# An antibody Fv against a Pseudomonadota lipoprotein

The surface this Fv covers on its target, a lipoprotein from Pseudomonadota, consists of two helical stretches, an adjoining loop and the first residue of the sequence shown. Alanines, glycines, a tryptophan and a proline give it a largely nonpolar character, interrupted by an arginine and several acidic residues. All structures and outcomes here are computed predictions, with no binding measurements behind them.

Target sequence: MTLDYLDFDYSEDADGTGTFDAMASVQPAQLVHLQAEVARVLAWAHAGFPGECQPLEDGGTWHYDLRGSQETSAPLALEFDAETSRLSATPGFAGAPRTTVCLTLSGSADFCAGFREAFGLD

Starting Fv: VH: QVQLQQWGAGLLKPSETLSLTCAVYGGSISLRFLSWIRQPPGKGLEWIGEINHTGKTNYNPSLKSRVTMSVDTSKNQFSLKVSSVTAADTAVYFCARSDIEYPGMDVWGKGTTVTVSS VL: QSVLTQPPSASGTPGQRVSISCSGSSSNIGSTFVWWYQQLPGTAPKLLIFFNDDRPSGVPDRFSGSKSGTSASLAISGLRSEDEADYYCAARDNSTGGWVFGTGTKVTVL

A model of the two together, with the target as the first chain:
């Protein structure tokens, strides 16, 4: 599977347990596509390791953390008046919100091998 | 490219044990589900169960008490046993392997007709 | 017993669009993904749709899938004589962890 938004970094512990970390930041027009991609990754994990979504220390095979945030910014127009030696600041209108999604998956050696093969991370 | 070949006894008497084997050619069984599905004459598909390369199984609850599956990773093979067969077990039996990217029944064997005499 | 409900038959003339419904529950279609299989007479099933609406390589785009709530639908546009087959939906069921198939729909091309 090809991922257009999520770019995973992989790290592995001495125990063979691995962790995949991805972050994606998008404007509103792409948000539905990012959400679909996140859902596709999680659907893969649930379909491939059914009933095993628990931390390894609790007897599971894999688990995940999914977080999101939104932010907006507004430009600030700055003008210097040489006759008065004053700086003026005029706030502009806030732009469209940007959404950032962070997805972390951790799993056993088998989970991590399957994930790398399925998403072409080797 | 990936092909599944299946074999086993096709004619059984009531109370006997059905035994089928499926071999995977041109592909791996690692990290994949290996499934058995059956289809009675003129009827729909019924999922029997699945096994992975570590031997972990999941069976259809309606058949669980009579079903045993096994995997032989050295031969790239997996097997189905159904104990105490009756006429209701008469069907075409299919083996299947999942795809790694889309874990579902992707590649299928051609089927084995099993008849349980009355 | 968990089973997905499909109409027993559907028909159309060449070039028409045929839709097949698949009805399940919150434990299967409502919380998982839908696969569709085509079974030509005397053959093994062939994967047609996975993850609700995706097609394997080699499956024509006139086959499309969709899902809403606890129901799914397969559509065949531009119906052809070679589409005459049995069609099955399938999904994981979270209550058992296993697969459940639909009852099957025979499509006839008139």
């Amino acid at each position: 599977m090809t991922l257009d938004y999520l770019d995973f970094d992989y790290s592995e512990d001495a125990d063979g347990t691995g962790t995949f970390d991805a972050m994606a930041s998008v404007q509103p027009a792409q948000l539905v596509h990012l959400q679909a991609e996140v859902a596709r990754v999680l659907a893969w994990a649930h379909a491939g390791f059914p009933g095993e979504c628990q931390p390894l220390e609790d007897g599971g095979t894999w688990h995940y953390d999914l977080r999101g945030s939104q932010e907006t910014s507004a430009p600030l127009a700055l003008e210097f008046d040489a006759e008065t030696s004053r700086l003026s600041a005029t706030p502009g209108f806030a732009g469209a919100p940007r959404t950032t999604v962070c997805l972390t998956l951790s799993g056993s050696a088998d989970f991590c091998a399957g994930f790398r093969e399925a998403f072409g991370l080797d | 490219q990936v092909q599944l070949q299946q074999w086993g006894a096709g004619l059984l008497k009531p109370s006997e044990t059905l035994s089928l084997t499926c071999a995977v050619y041109g592909g791996s069984i690692s990290l994949r589900f290996l499934s058995w599905i059956r289809q009675p004459p003129g009827k729909g598909l019924e999922w029997i169960g699945e096994i992975n390369h570590t031997g972990k199984t999941n069976y259809n609850p309606s058949l669980k008490s009579r079903v045993t599956m096994s995997v032989d990773t050295s031969k790239n093979q997996f097997s189905l046993k159904v104990s105490s067969v009756t006429a209701a077990d008469t069907a075409v039996y299919f083996c299947a392997r999942s795809d790694i990217e889309y874990p579902g029944m992707d590649v299928w064997g051609k089927g084995t007709t099993v008849t349980v005499s009355s | 017993q968990s089973v997905l409900t499909q109409p027993p038959s559907a028909s159309g003339t060449p070039g028409q669009r045929v839709s097949i419904s698949c009805s399940g529950s919150s434990s299967n279609i409502g919380s998982t993904f839908v696969w569709w299989y085509q079974q030509l007479p005397g053959t093994a099933p062939k994967l047609l749709i996975f993850f609700n609406d995706d097609r394997p390589s080699g499956v024509p785009d006139r086959f499309s899938g969709s899902k809403s709530g606890t129901s799914a639908s397969l559509a065949i546009s531009g119906l052809r004589s070679e589409d005459e087959a049995d069609y099955y939906c399938a999904a994981r069921d979270n209550s058992t962890g296993g697969w459940v198939f639909g009852t099957g729909t025979k499509v006839t091309v008139l």

Numbering runs sequentially along each chain rather than following an antibody scheme. Binder residues are marked VH or VL.

## 1. VL G97Y

The VL G97Y mutant's engagement with the target likely intensifies, and by a large margin. The glycine in CDR-L3 only grazes target P50, whereas tyrosine lies against both P50 and G51. Proline rings and the exposed backbone at glycine make good partners for a flat aromatic group, so the gain plausibly comes from covering more of this loop. The swap is carried forward.

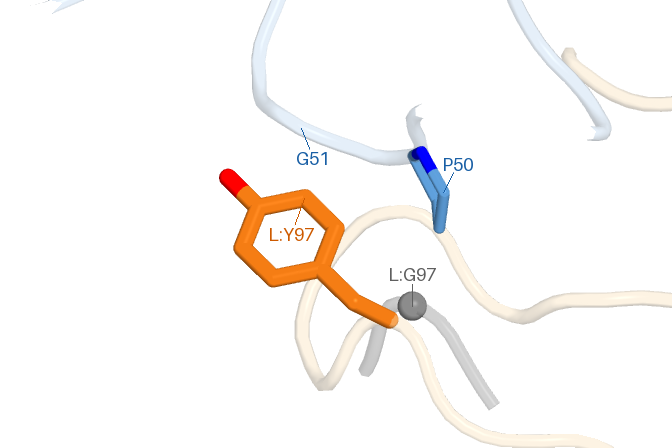
VL G97Y beside target P50 and G51, with the old side chain gray, the new one orange and target residues blue. Each close-up shows one of several predicted models, with close polar atoms joined by dashes; the discussion ignores those that don't recur across predictions.

## 2. VH L31Y, VH H53N and VL R92L

These three swaps, placed in the best design so far, shift predicted binding sharply for the worse. Beforehand, VH L31 in CDR-H1 rests against target D110 and A113, VH H53 in CDR-H2 brushes D110, and VL R92 in CDR-L3 lies against P50. The mutant cannot be placed reliably on the target, so we have no new contacts to read and cannot single out one swap. None is kept.

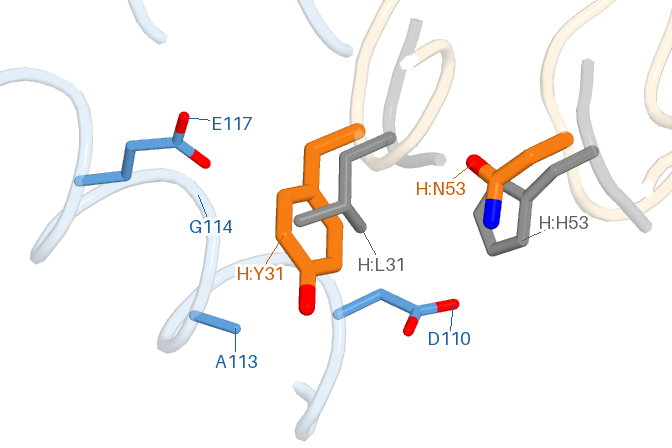
VH L31Y and VH H53N with target D110, A113, G114 and E117.

## 3. VL R92H

VL R92H is predicted to be a large regression from the best design so far. Arginine contacts target P50, but with histidine the complex has no dependable pose. Histidine is shorter, less flexible and mostly uncharged, so it may lack the reach or the charge this position needs. Arginine stays.

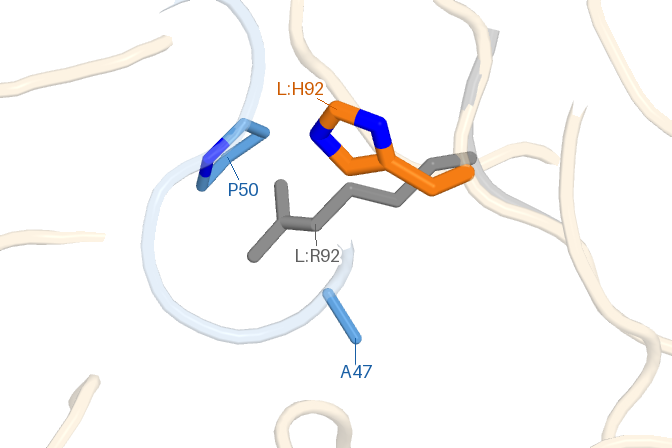
VL R92H laid onto the earlier design's pose, near target A47 and P50.

## 4. VL R92K

If we introduce VL R92K, we expect much looser binding. Again, a complex with arginine against target P50 gives way to one whose arrangement is uncertain. Lysine keeps the positive charge, so charge alone appears insufficient. Taken with histidine, this suggests a need for arginine's flat guanidinium group on a long stem. Losing it could also account for mutant 2, though the other swaps there may contribute. We keep arginine.

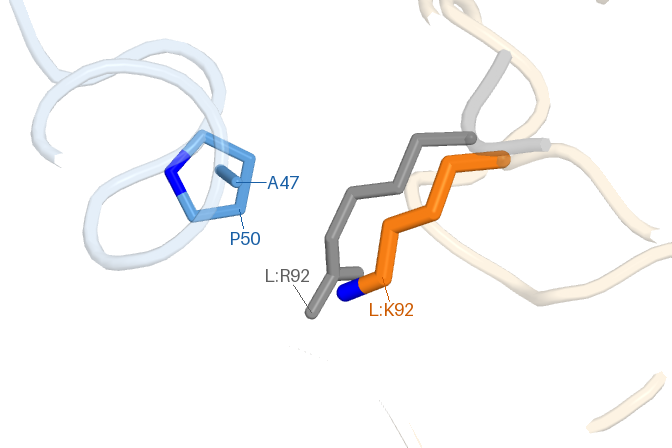
VL R92K with target A47 and P50.

## 5. VH L31F, VH F33T and VL D54P

This mutant's predicted affinity decreases greatly. The swaps alter separate parts of the site: VH L31 meets target D110 and A113, VH F33 in CDR-H1 covers G48 and P50, and VL D54 in CDR-L2 forms a salt bridge with R40. Added bulk, a lost aromatic ring or a proline in place of an acid could each be costly, but without a trustworthy pose we cannot separate them. All three are discarded.

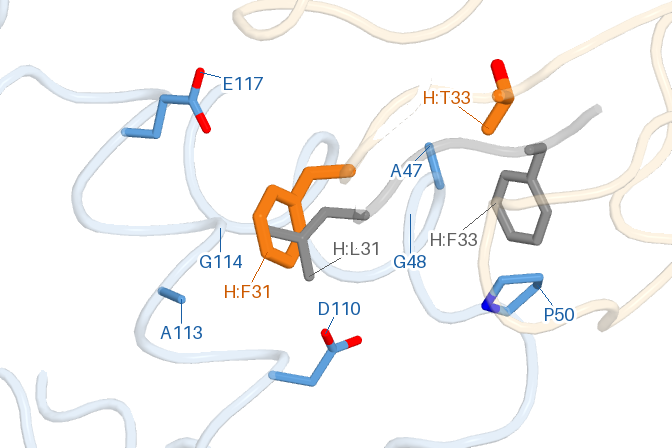
VH L31F and VH F33T among target residues including G48, P50, D110 and A113.

## 6. VH E101K

The computed effect of VH E101K on binding, judged against the best design so far, is an improvement. In CDR-H3, glutamate hydrogen-bonds to the backbone of target M1 and touches both M1 and A118. Lysine retains only the A118 contact, so the contacts do not explain the gain. One possibility is that a positive charge suits the neighborhood of target E117 better than a negative one, although lysine makes no salt bridge. The swap is carried forward.

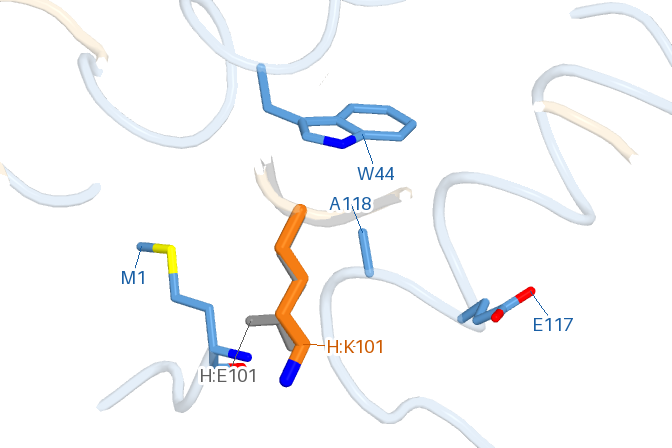
VH E101K with target M1, W44, E117 and A118.

## 7. VH I100V, VL F33H and VL D54E

This mutant's engagement with the target likely intensifies. In CDR-H3, VH V100 preserves isoleucine's backbone hydrogen bond to target W44 and its contacts with E117 and A118, and adds G114. In CDR-L1, VL H33 sits against target A43 as phenylalanine does. VL E54 keeps the salt bridge to target R40 and now also lies along that residue. Elsewhere, VH H53 gains a hydrogen bond to target D110.

The smaller valine may let the helix settle closer, and the longer glutamate may fit the arginine better, but the gain belongs to the set. All three swaps are carried forward.

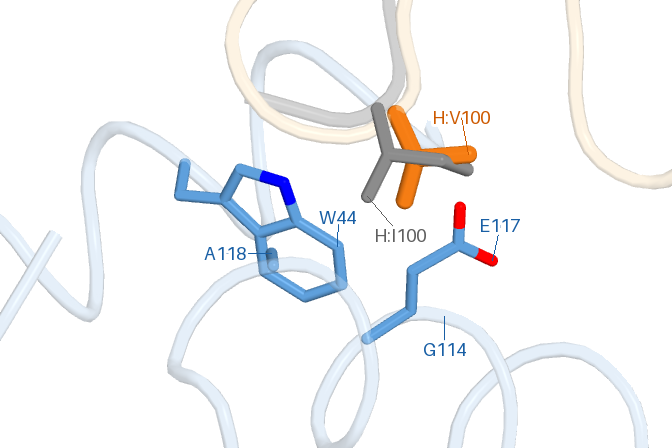
VH I100V with target W44, G114, E117 and A118.

## 8. VH P103F

VH P103F, placed in the best design so far, shifts modelled binding very unfavorably. Phenylalanine touches the same target residues as this CDR-H3 proline: W44, A47 and G48. However, VH F33 loses target P50, VH V100 loses G114, and VH H53 loses its hydrogen bond to D110. VH D99 also comes close to the like-charged target E117. The bulkier ring, or the loss of proline's backbone constraint, probably disturbs the surrounding fit. Proline stays.

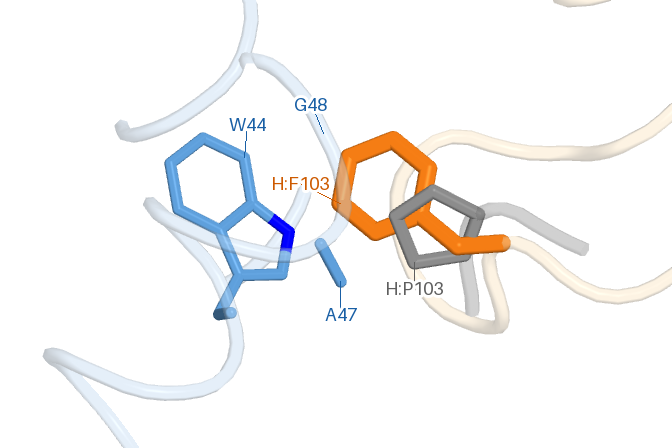
VH P103F with target W44, A47 and G48.

## 9. VH F33V

For VH F33V, the prediction is a regression from the best design so far. Phenylalanine spans target G48 and P50, while valine makes no lasting contact, presumably because it is too short. VL R92 gains a hydrogen bond to the backbone of target A47, which apparently does not compensate. The swap is dropped.

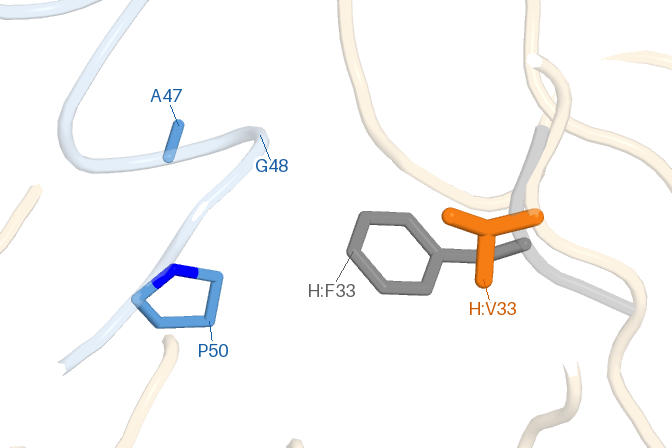
VH F33V with target A47, G48 and P50.

## 10. VL E54Y

If we introduce VL E54Y, we see looser predicted binding. Tyrosine still rests against target R40, but a hydrogen bond replaces the salt bridge, and nearby VL F51 loses its own contact with R40. A neutral hydroxyl seems a poor substitute for an acid opposite this arginine, and the ring may crowd its neighbor. Glutamate stays.

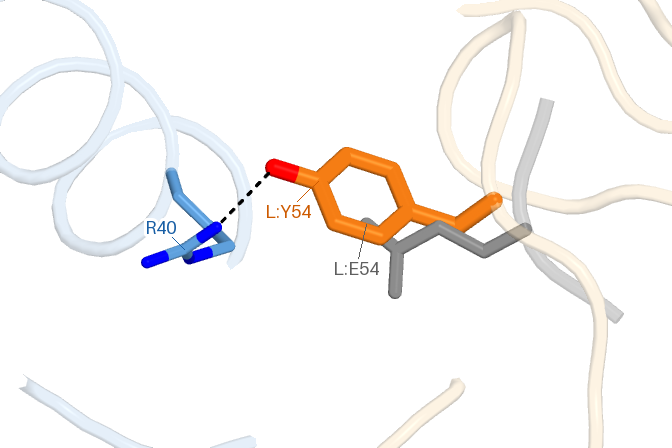
VL E54Y with target R40.

## 11. VL F51V

The VL F51V mutant's computed affinity falls steeply. In the best design so far, this CDR-L2 phenylalanine stretches across target R40, A43, W44 and A47; valine reaches only A43. VL W35 picks up target A47, but VH L31 loses A113, VH F33 loses G48, and VH H53 loses its hydrogen bond to D110. The ring therefore appears both to cover the helix and to help seat the whole Fv. We keep phenylalanine.

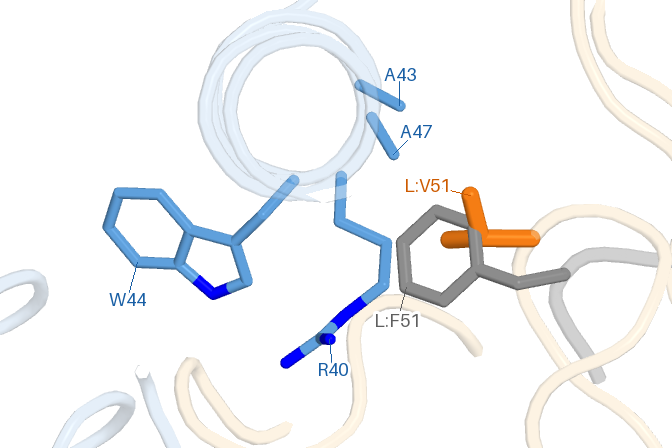
VL F51V with target R40, A43, W44 and A47.

## 12. VH F33L

The predicted effect of VH F33L on binding is roughly neutral. Leucine holds target G48 but gives up P50, and VL R92 again bonds to the backbone of target A47. Since that bond also appears with valine, leucine's better showing probably reflects its longer reach. An aromatic ring seems dispensable here, but with no clear gain the swap is not adopted.

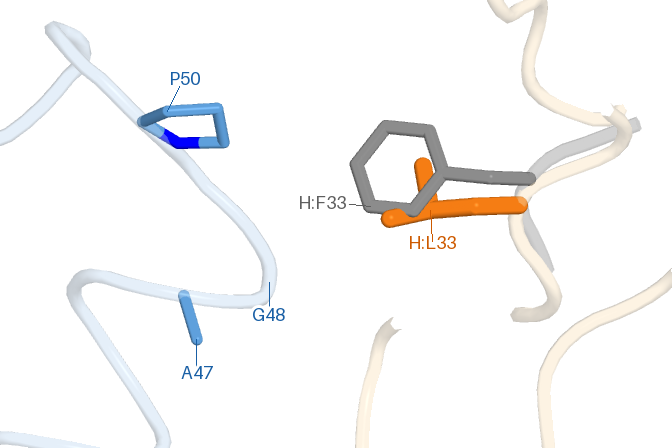
VH F33L with target A47, G48 and P50.

## 13. VH L31N

With VH L31N, engagement with the target likely fades. Leucine contacts target D110 and A113, whereas asparagine contacts D110 and G114. The two side chains are similar in size, so the likely cost is exchanging a nonpolar contact with alanine's methyl group for a partly buried amide that makes no hydrogen bond to the target. Leucine stays.

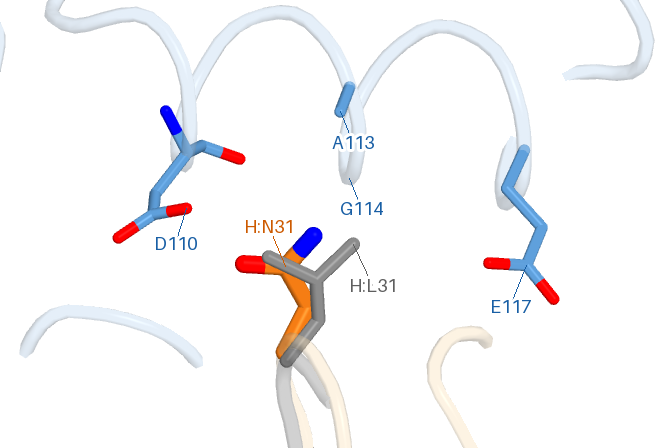
VH L31N with target D110, A113, G114 and E117.

## 14. VL Y97F

VL Y97F, placed in the best design so far, leaves predicted binding about where it is. Both rings lie against target P50 and G51, suggesting that the ring supplies the advantage over glycine and the hydroxyl adds little. Tyrosine is retained.

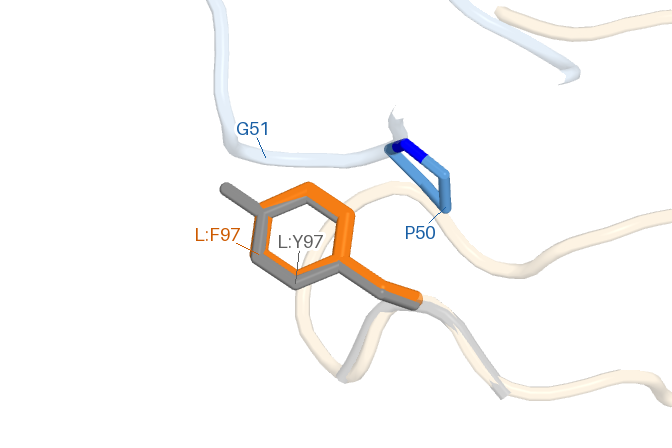
VL Y97F with target P50 and G51.

## What this target wants from a binder

The best design overall is mutant 7, which is predicted to bind far better than the start. It carries VH I100V and E101K together with VL F33H, D54E and G97Y.

Final Fv: VH: QVQLQQWGAGLLKPSETLSLTCAVYGGSISLRFLSWIRQPPGKGLEWIGEINHTGKTNYNPSLKSRVTMSVDTSKNQFSLKVSSVTAADTAVYFCARSDVKYPGMDVWGKGTTVTVSS VL: QSVLTQPPSASGTPGQRVSISCSGSSSNIGSTHVWWYQQLPGTAPKLLIFFNDERPSGVPDRFSGSKSGTSASLAISGLRSEDEADYYCAARDNSTYGWVFGTGTKVTVL

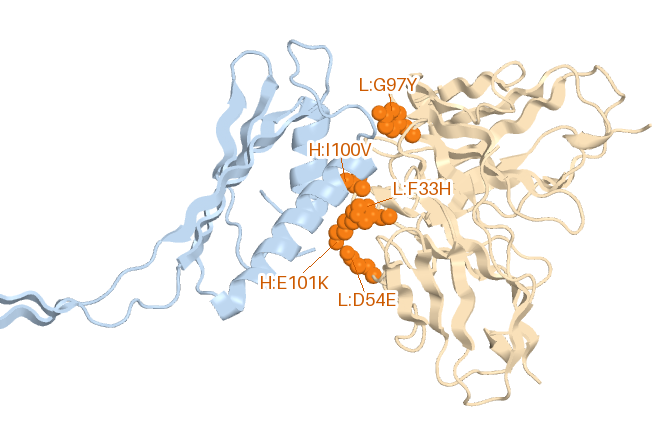
The final complex, with the target pale blue, the binder pale orange and side chains that differ from the start as orange spheres.

The predictions favor broad nonpolar side chains over the target's small residues and proline: phenylalanine at VL 51 across the helix from R40 to A47, an aromatic ring at VL 97 over P50 and G51, and phenylalanine or leucine at VH 33 against G48. They also favor leucine at VH 31 beside target A113, and specifically arginine at VL 92 beside P50.

In CDR-H3, the preferred design has compact residues against the helices, valine at VH 100 and proline at VH 103, with lysine rather than glutamate at VH 101. Its charges complement the target's: VL E54 pairs with R40, while VH R32 and VH K56, neither of them varied, pair with E117 and E52.

The predictions argue against shrinking VH F33 or VL F51 to valine, putting a bulky ring at VH 103 or a polar amide at VH 31, removing the acid at VL 54, and treating lysine or histidine as a substitute for VL R92.